# A nanobody against a Micromonosporaceae regulatory protein

The surface covered by this nanobody was a patch of beta strands and neighbouring loops on a regulatory protein from Micromonosporaceae. It mixed hydrophobic, polar and charged side chains and extended to the target's C-terminal tail.

The target sequence: MKIYVDTAGKQLTASKDPEPKNDQHGKQRNEKDTGRPLWSTQVFVMDETGGEVIAVTTAGEKPSVRQGQLVQPVQLEAVPWSMEQNGKARSGVSFRAAEIKAVEVRTAK

The starting nanobody: QVQLQESGGGLVQAGGSLRLSCAVSGISITIATMYWYRQAPGKQRELVAIINQYGNTHYADSAKGRFTISRDNTKNTVYLQMDNLKPEDTAVYYCNAIRGLDSYWGQGTQVTVSS

A model of the two together, with the target as the first chain:
């Protein structure tokens, strides 16, 4: 079962340019099923209750977004994970999307 | 008409501090997300810091621990406190406001950090 994130009422801003999502050796990872390269885009997600930085993974072409742009991830999915490291349980949530689109804003006077 | 006016730039020695101001007119900063960017000669404009309408903040890695974004709603002004300045911080600093789908830019203020 996939967990999709509802972004209604939230403002999402790319806080960095997209970067290759690398393994521990600095090599760009590929999506397991398709072989498509993985990208990570850091996004600042905010609403009236607060702000949160998430890293959104996409596969395929480098997202056509830049630092500072408003963005809209398509089919944003929250992927819970857990692991044991040195006898301690660790858990978190990763994020992925089908793509990340820039939201057009106009330079106003 | 919306206007953003940056001030507080200048020449400072490495290790020093500056406080930039962005005075805003024509909209309330309480309904906008406010940004500081910088651009060094020959480089792309890069994000420095964000403060949203609710006061939540975010910093680029280059700014974390040294720069603080803040605002004074009664003066409709956003600030960037820059401490422990380095020559690499030399740039024109721009204030930007986004309200809805509208983006407003200031003209920038020069910061020069000498070694």
């Amino acid at each position: 079962m996939k967990i999709y994130v509802d972004t209604a009422g939230k403002q999402l801003t790319a806080s960095k340019d997209p970067e290759p999502k690398n393994d521990q050796h600095g090599k760009q990872r590929n999506e397991k099923d398709t072989g498509r390269p993985l990208w990570s885009t850091q996004v600042f997600v905010m609403d009236e209750t607060g702000g949160e930085v998430i890293a959104v993974t996409t596969a395929g072409e480098k997202p056509s977004v830049r630092q500072g742009q408003l963005v809209q991830p398509v089919q944003l999915e929250a992927v819970p994970w857990s692991m044991e490291q040195n006898g301690k349980a660790r858990s978190g949530v990763s994020f992925r999307a089908a793509e990340i689109k820039a939201v057009e804003v106009r330079t106003a006077k | 008409q919306v206007q953003l006016q940056e001030s507080g730039g200048g020449l400072v020695q490495a290790g020093g501090s500056l406080r930039l101001s962005c005075a805003v007119s024509g909209i309330s900063i309480t309904i906008a997300t406010m940004y500081w960017y910088r651009q060094a000669p020959g480089k792309q404009r890069e994000l420095v810091a964000i403060i949203n309408q609710y006061g939540n903040t975010h910093y680029a890695d280059s700014a974390k621990g040294r720069f603080t974004i803040s605002r004074d709603n009664t003066k409709n002004t956003v600030y960037l406190q820059m401490d422990n300045l380095k020559p690499e911080d030399t740039a024109v600093y721009y204030c930007n406001a986004i309200r809805g789908l509208d983006s407003y830019w200031g003209q920038g203020t020069q910061v020069t950090v000498s070694s």

All structures were predicted, and each outcome came from a computed score for the interface, untested by experiment. Residues are numbered sequentially along each chain, without an antibody numbering scheme. Every substitution was made in the binder, and each variant was built on, and compared with, the best design so far.

## CDR2 and the ends of the interface

The first variant combined Y54R in CDR2 with Y104K in CDR3 and was inferior by the score. Y54 had rested against target D47 and E48, and Y104 against target A108 and K109. Arginine might seem a natural partner for two acids, but the variant could not be placed reliably, so there was no evidence of such a pairing.

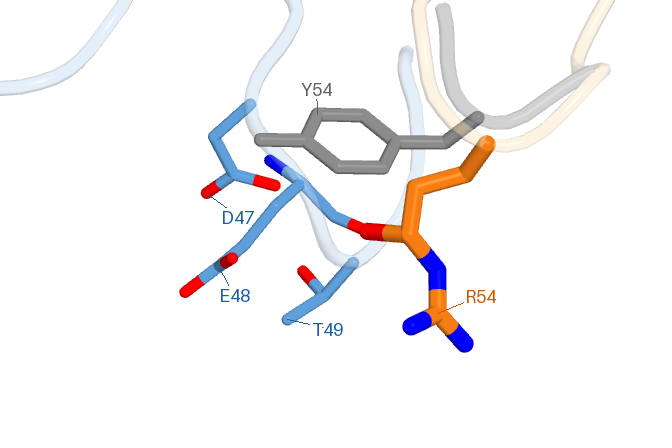
Y54R beside target D47, E48 and T49, with the old side chain in gray, the new one in orange and target residues in blue. These views use one predicted model apiece and draw its polar contacts as dashes; a bond that most other predictions lack is treated as absent in the text.

I50T with Y54A, both in CDR2, was predicted to impair binding severely. I50 had packed against target T13. Threonine made that position smaller and more polar, while alanine removed the ring beside the target's acidic pair. Lost packing was a plausible cause, although no dependable complex emerged to show it.

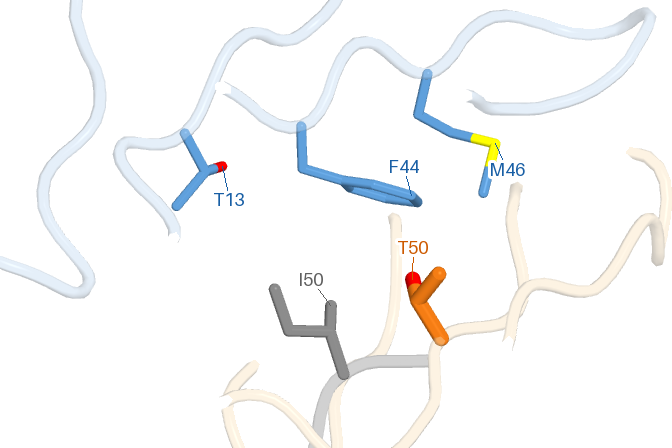
I50T with target T13, F44 and M46.

Pairing I50L with the same Y54A also gave an inferior score, by a smaller margin. The binding mode was again uncertain. Since these two variants differed only at position 50, the comparison suggested that hydrophobic leucine suited the site near target T13 better than threonine did.

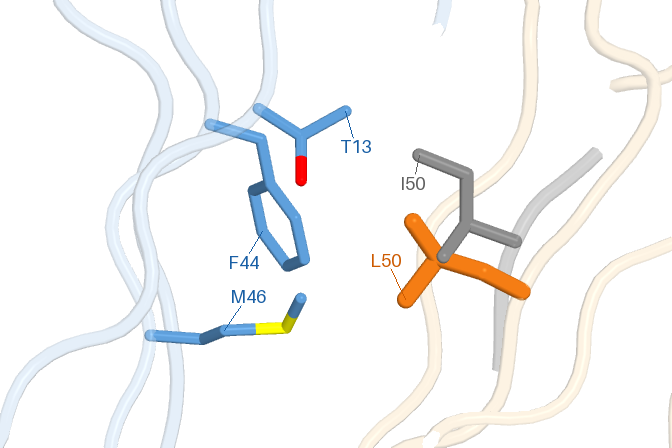
I50L with target T13, F44 and M46.

## The three loops, from the target's tail to its strands

In CDR3, D102R and S103F together were far inferior by the score. D102 had formed a salt bridge with target R106, and the backbone of S103 had hydrogen-bonded to the backbones of target R106 and A108. The new arrangement was unresolved. Arginine may have repelled the former salt-bridge partner, or phenylalanine may have crowded the paired chains.

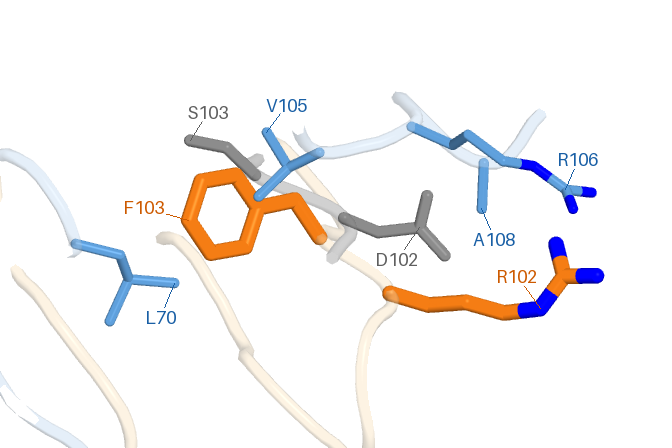
D102R and S103F near target L70, V105, R106 and A108.

The CDR2 pair N52V and N56R was predicted to impair binding. The two asparagines had lain against target M46 and G50, respectively. Valine removed a polar amide and arginine added length and charge, but without a trustworthy structure neither could be singled out.

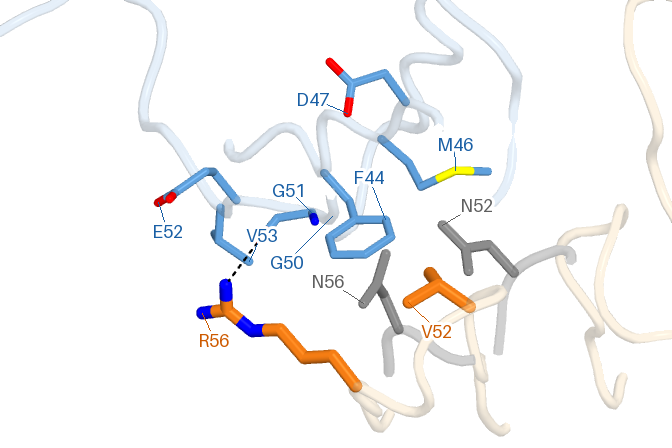
N52V and N56R near target F44, M46, D47 and G50.

Next came T33A in CDR1 and G100S in CDR3, and this variant scored as inferior. T33 had hydrogen-bonded to target Q11, which alanine, lacking a hydroxyl, only grazed. G100 had brushed target L70 and V105, whereas serine found no consistent partner. The backbone hydrogen bond from framework L47 to target Q67 also disappeared, so lost polar contacts may have contributed.

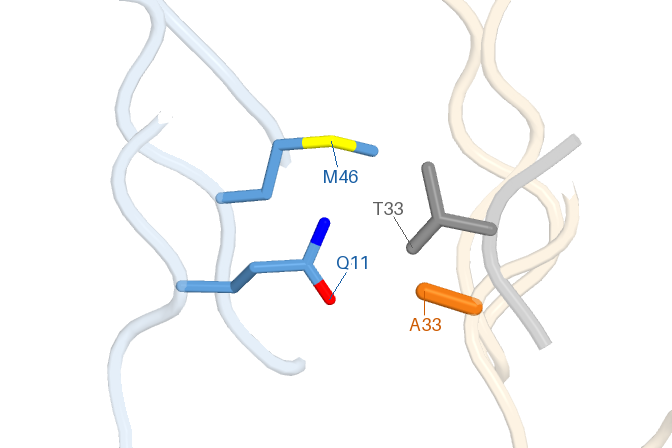
T33A beside target Q11 and M46.

With I50L and D102S, the prediction was again impaired binding. Leucine changed the branching of the side chain that had met target T13, and serine removed the charge that had paired with target R106. The complex was too uncertain to show which mattered.

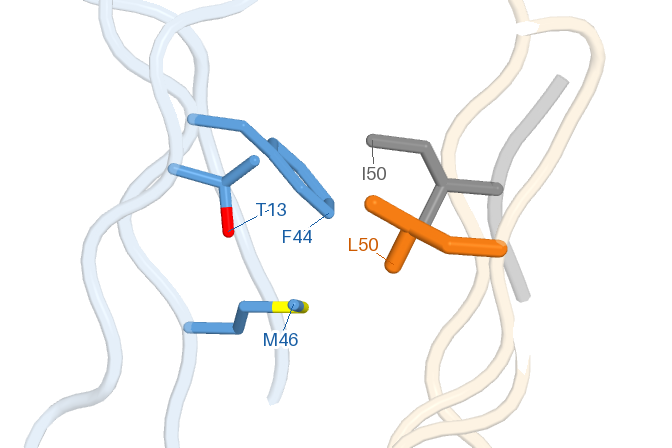
I50L and the nearby target residues T13, F44 and M46.

T33V together with Y104R was inferior by the score. Valine, similar in shape to threonine, still touched target Q11 but could not hydrogen-bond to it. Arginine retained contact with target A108 and lost target K109, possibly through repulsion between like charges. Elsewhere, H58 lost its packing with target S15, and D102 with target A108.

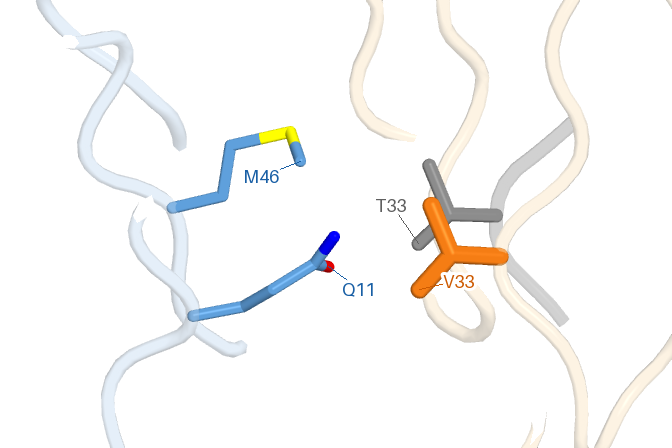
T33V beside target Q11 and M46.

## CDR2 and the target's acidic turn

A variant carrying Y54R and, in CDR3, L101Y was predicted to impair binding. Y54 had contacted target D47 and E48, while L101 had bonded to target R106 backbone to backbone. No reliable placement was found. Arginine at 54 had now appeared in two inferior variants, though always with another substitution.

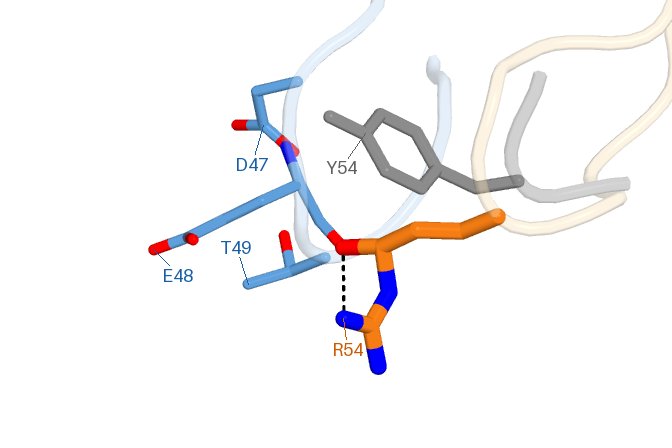
Y54R near target D47, E48 and T49.

Y54W combined with N56D also proved inferior by the score. Tryptophan stayed against target D47 and E48, and aspartate kept the contact with target G50 while adding a hydrogen bond to the backbone of target G51. These contacts did not explain the decline, although an extra negative charge near an acidic turn could have been costly.

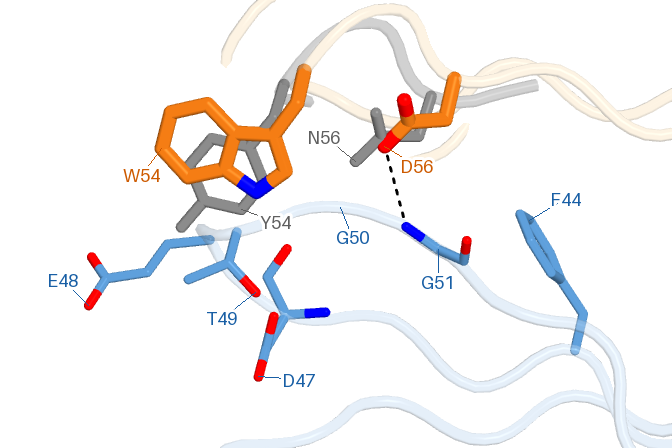
Y54W and N56D with target D47, E48, G50 and G51.

The single CDR2 substitution T57K was predicted to improve binding, and it was carried forward. Threonine and lysine alike made only glancing contact with target F44, so no new contact accounted for the gain. A longer-range attraction to the target's acidic residues was one possibility, and a change in the loop's preferred shape was another.

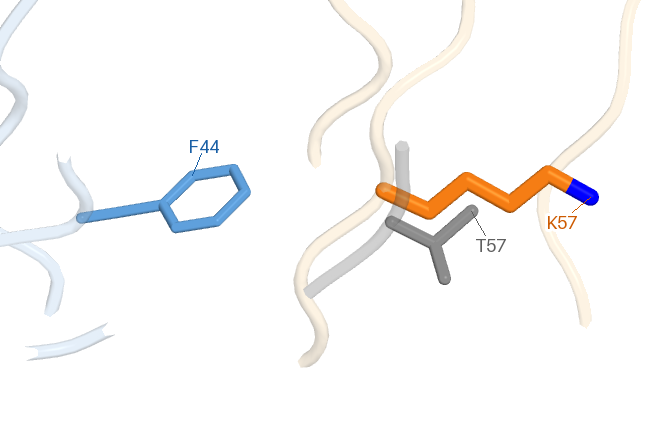
T57K beside target F44.

## CDR1, CDR3 and the target's tail

On the K57 background, T33K in CDR1 and I98W in CDR3 were far inferior by the score. T33 had supplied a hydrogen bond to target Q11, and I98 had only skimmed target L70 and V105. Both replacements were considerably larger, so crowding was a reasonable guess, but the variant had no well-defined position on the target.

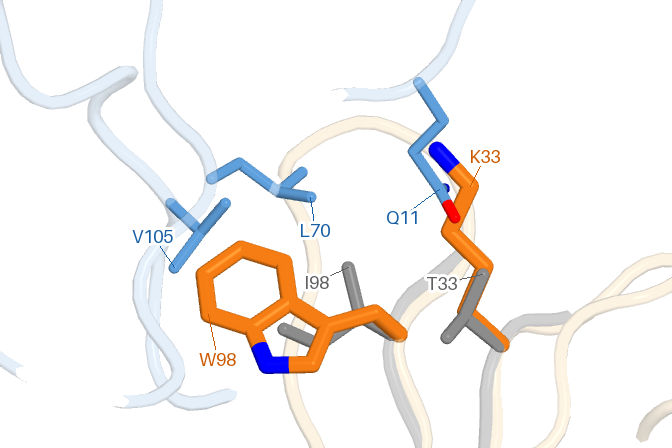
T33K and I98W laid onto the earlier design's pose, with target Q11, L70 and V105.

S103K with Y104F was predicted to impair binding greatly. Lysine preserved the backbone hydrogen bonds to target R106 and A108 and added packing against target V105, while I98 gained contact with target L70. Phenylalanine held on to target A108 but lost target K109. Such modest changes hardly explained so large a fall, though a lysine beside the basic tail may have been unfavorable.

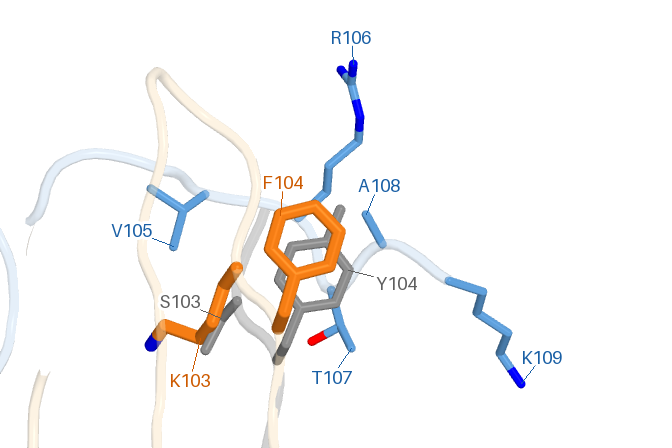
S103K and Y104F along target V105 to K109.

## CDR2 around target F44

N56H and H58A, both in CDR2, gave a design that was far superior by the score. N56 had touched target G50 and hydrogen-bonded to the backbones of target D47 and G50, yet its replacement had no stable contact in this prediction. H58 had met target S15 and F44, and alanine kept only the latter. I98 gained packing against target L70.

Direct contacts were mostly lost, so they offered little explanation. Perhaps the smaller residue at 58 let the binder settle more comfortably on the strand. Both substitutions joined K57 in the best design so far.

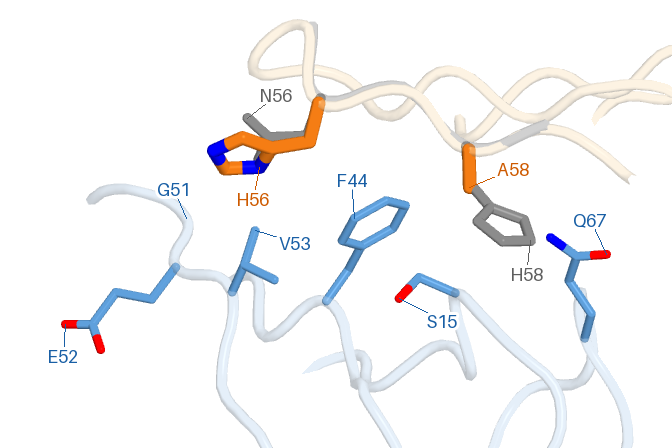
N56H and H58A near target S15, F44 and G51, with the old binder laid onto the new pose.

For I50N with Y54F, the prediction was a severe impairment of binding. By then I50 packed against target F44, while Y54 only lightly touched target D47 and E48. No convincing complex formed. A polar amide would be a poor match for the target's phenyl ring, in keeping with the earlier threonine result, although Y54F could have contributed.

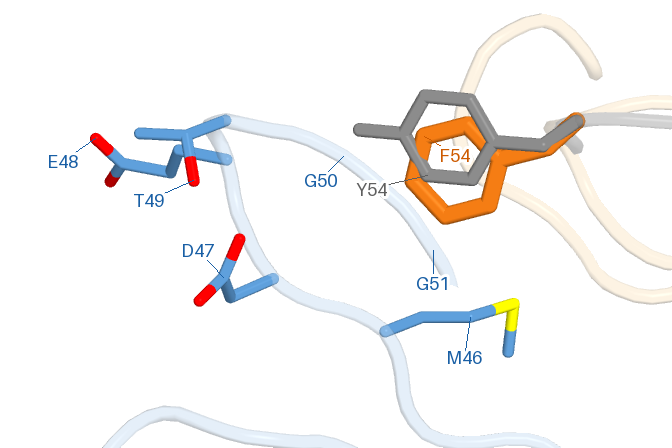
Y54F laid onto the earlier design's pose, near target M46, D47 and E48.

K57T and A58H restored two starting residues while keeping H56, and the result was inferior by the score. Threonine brushed target F44, where lysine had lacked a lasting contact, and histidine reached target S15 as well as F44. Thus H56 alone did not match the best design so far, and K57, A58 or both evidently helped.

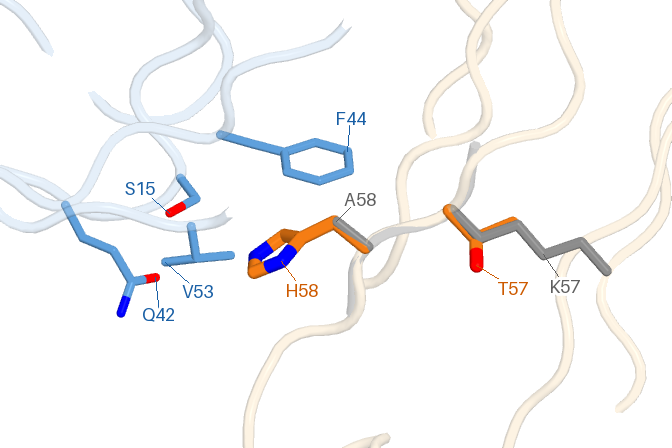
K57T and A58H near target S15, Q42 and F44, with the old binder laid onto the new pose.

## The edges of the site and target Q11

Replacing two tyrosines, through Y54V and Y104M, left the score essentially unchanged, and neither substitution was kept. Valine traded light contact with the target's acidic pair for packing against target M46 and G50, and binder Q53 also reached target M46. Methionine lost target K109 and scarcely met target A108. A gain at one edge may have offset a loss at the other.

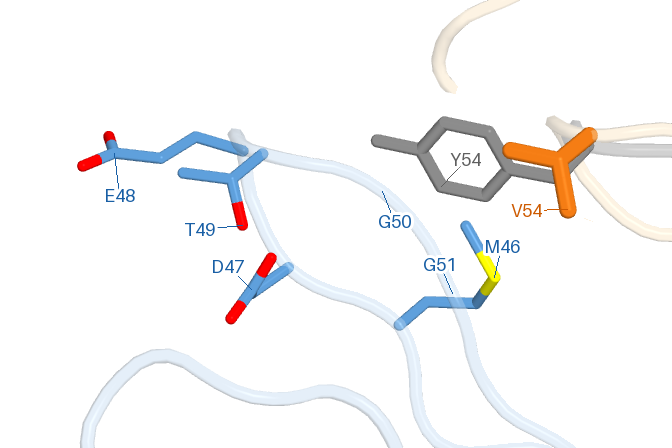
Y54V with target M46, D47, E48 and G50.

T33S in CDR1 and S103A in CDR3 were together predicted to improve binding, and both were retained. Serine maintained the hydrogen bond to target Q11. Alanine kept the packing against target V105 and the backbone bonds to target R106 and A108. The unchanged contacts left the gain unexplained, though a methyl group might suit the target's valine better than a hydroxyl would.

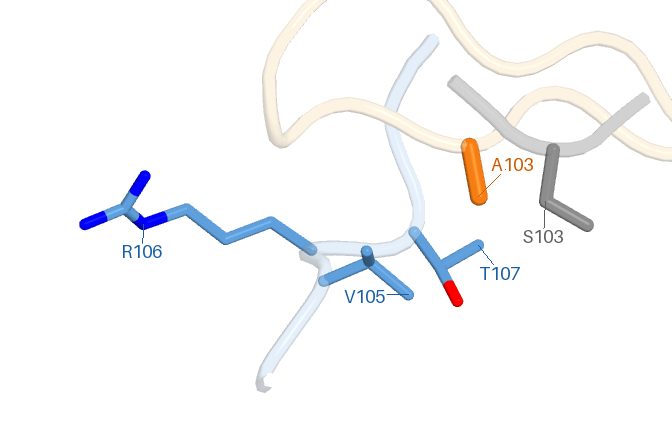
S103A beside target V105, R106 and T107.

Y35W in CDR1 with L101F in CDR3 was far inferior by the score. Y35 had hydrogen-bonded to target Q11 and leaned on target L70. Tryptophan kept the latter contact and reached target T13, but gave up the hydrogen bond. Phenylalanine preserved the backbone bond to target R106 and added contact with target V103, while D102 regained its salt bridge to target R106. The lost hydrogen bond or the added bulk may have outweighed these gains.

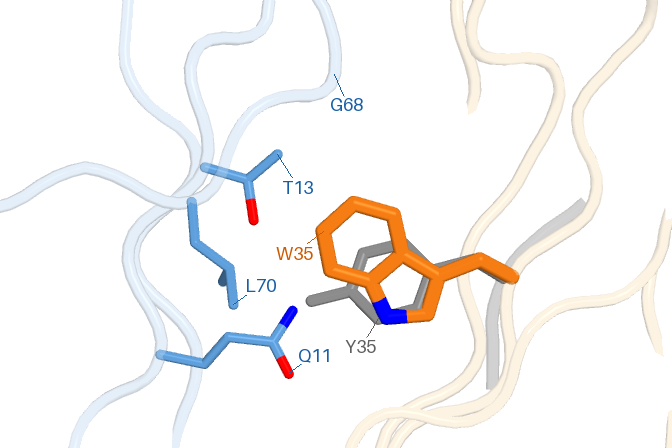
Y35W among target Q11, T13, G68 and L70.

## The whole interface

The best design overall carried T33S, N56H, T57K, H58A and S103A, and it was far superior to the starting nanobody by the score.

Its sequence: QVQLQESGGGLVQAGGSLRLSCAVSGISITIASMYWYRQAPGKQRELVAIINQYGHKAYADSAKGRFTISRDNTKNTVYLQMDNLKPEDTAVYYCNAIRGLDAYWGQGTQVTVSS

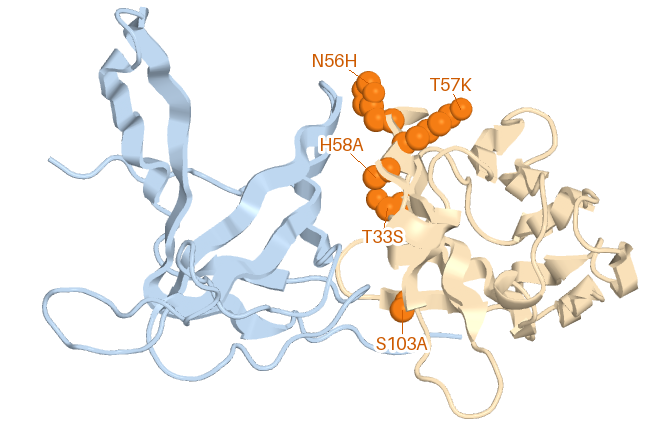
The final complex, with the target in pale blue, the binder in pale orange and side chains that differ from the start as orange spheres.

In this confidently modelled complex, CDR2 covered the hydrophobic patch formed by target F44 and M46. The predictions favored isoleucine at 50, which also reached target T13, and the combination of H56, K57 and a small A58. Around the acidic turn, N52 hydrogen-bonded to the backbone of target D47, H56 now bonded to the backbones of target E48 and G50, and Y54 lay against the acidic pair.

Target Q11 was best served by hydrogen-bonding partners, a small hydroxyl side chain at 33 and tyrosine at 35. The framework also contributed: Y37, R45 and L47 hydrogen-bonded to target G68, R66 and Q67, respectively, and acidic D61 paired with target K16. CDR3 held the target's tail through the backbones of L101 and A103, with alanine against target V105, D102 against target A108, and Y104 against target A108 and K109.

The predictions disfavored variants with a polar residue at 50, lost hydrogen bonds to target Q11, or added positive charge at 102 to 104, beside the basic tail. Those warnings came from paired substitutions, so each remained an inference. Overall, the predictions favored compact side chains at 33, 58 and 103, a hydrophobic residue at 50 and intact backbone pairing along the tail, while added bulk generally went unrewarded.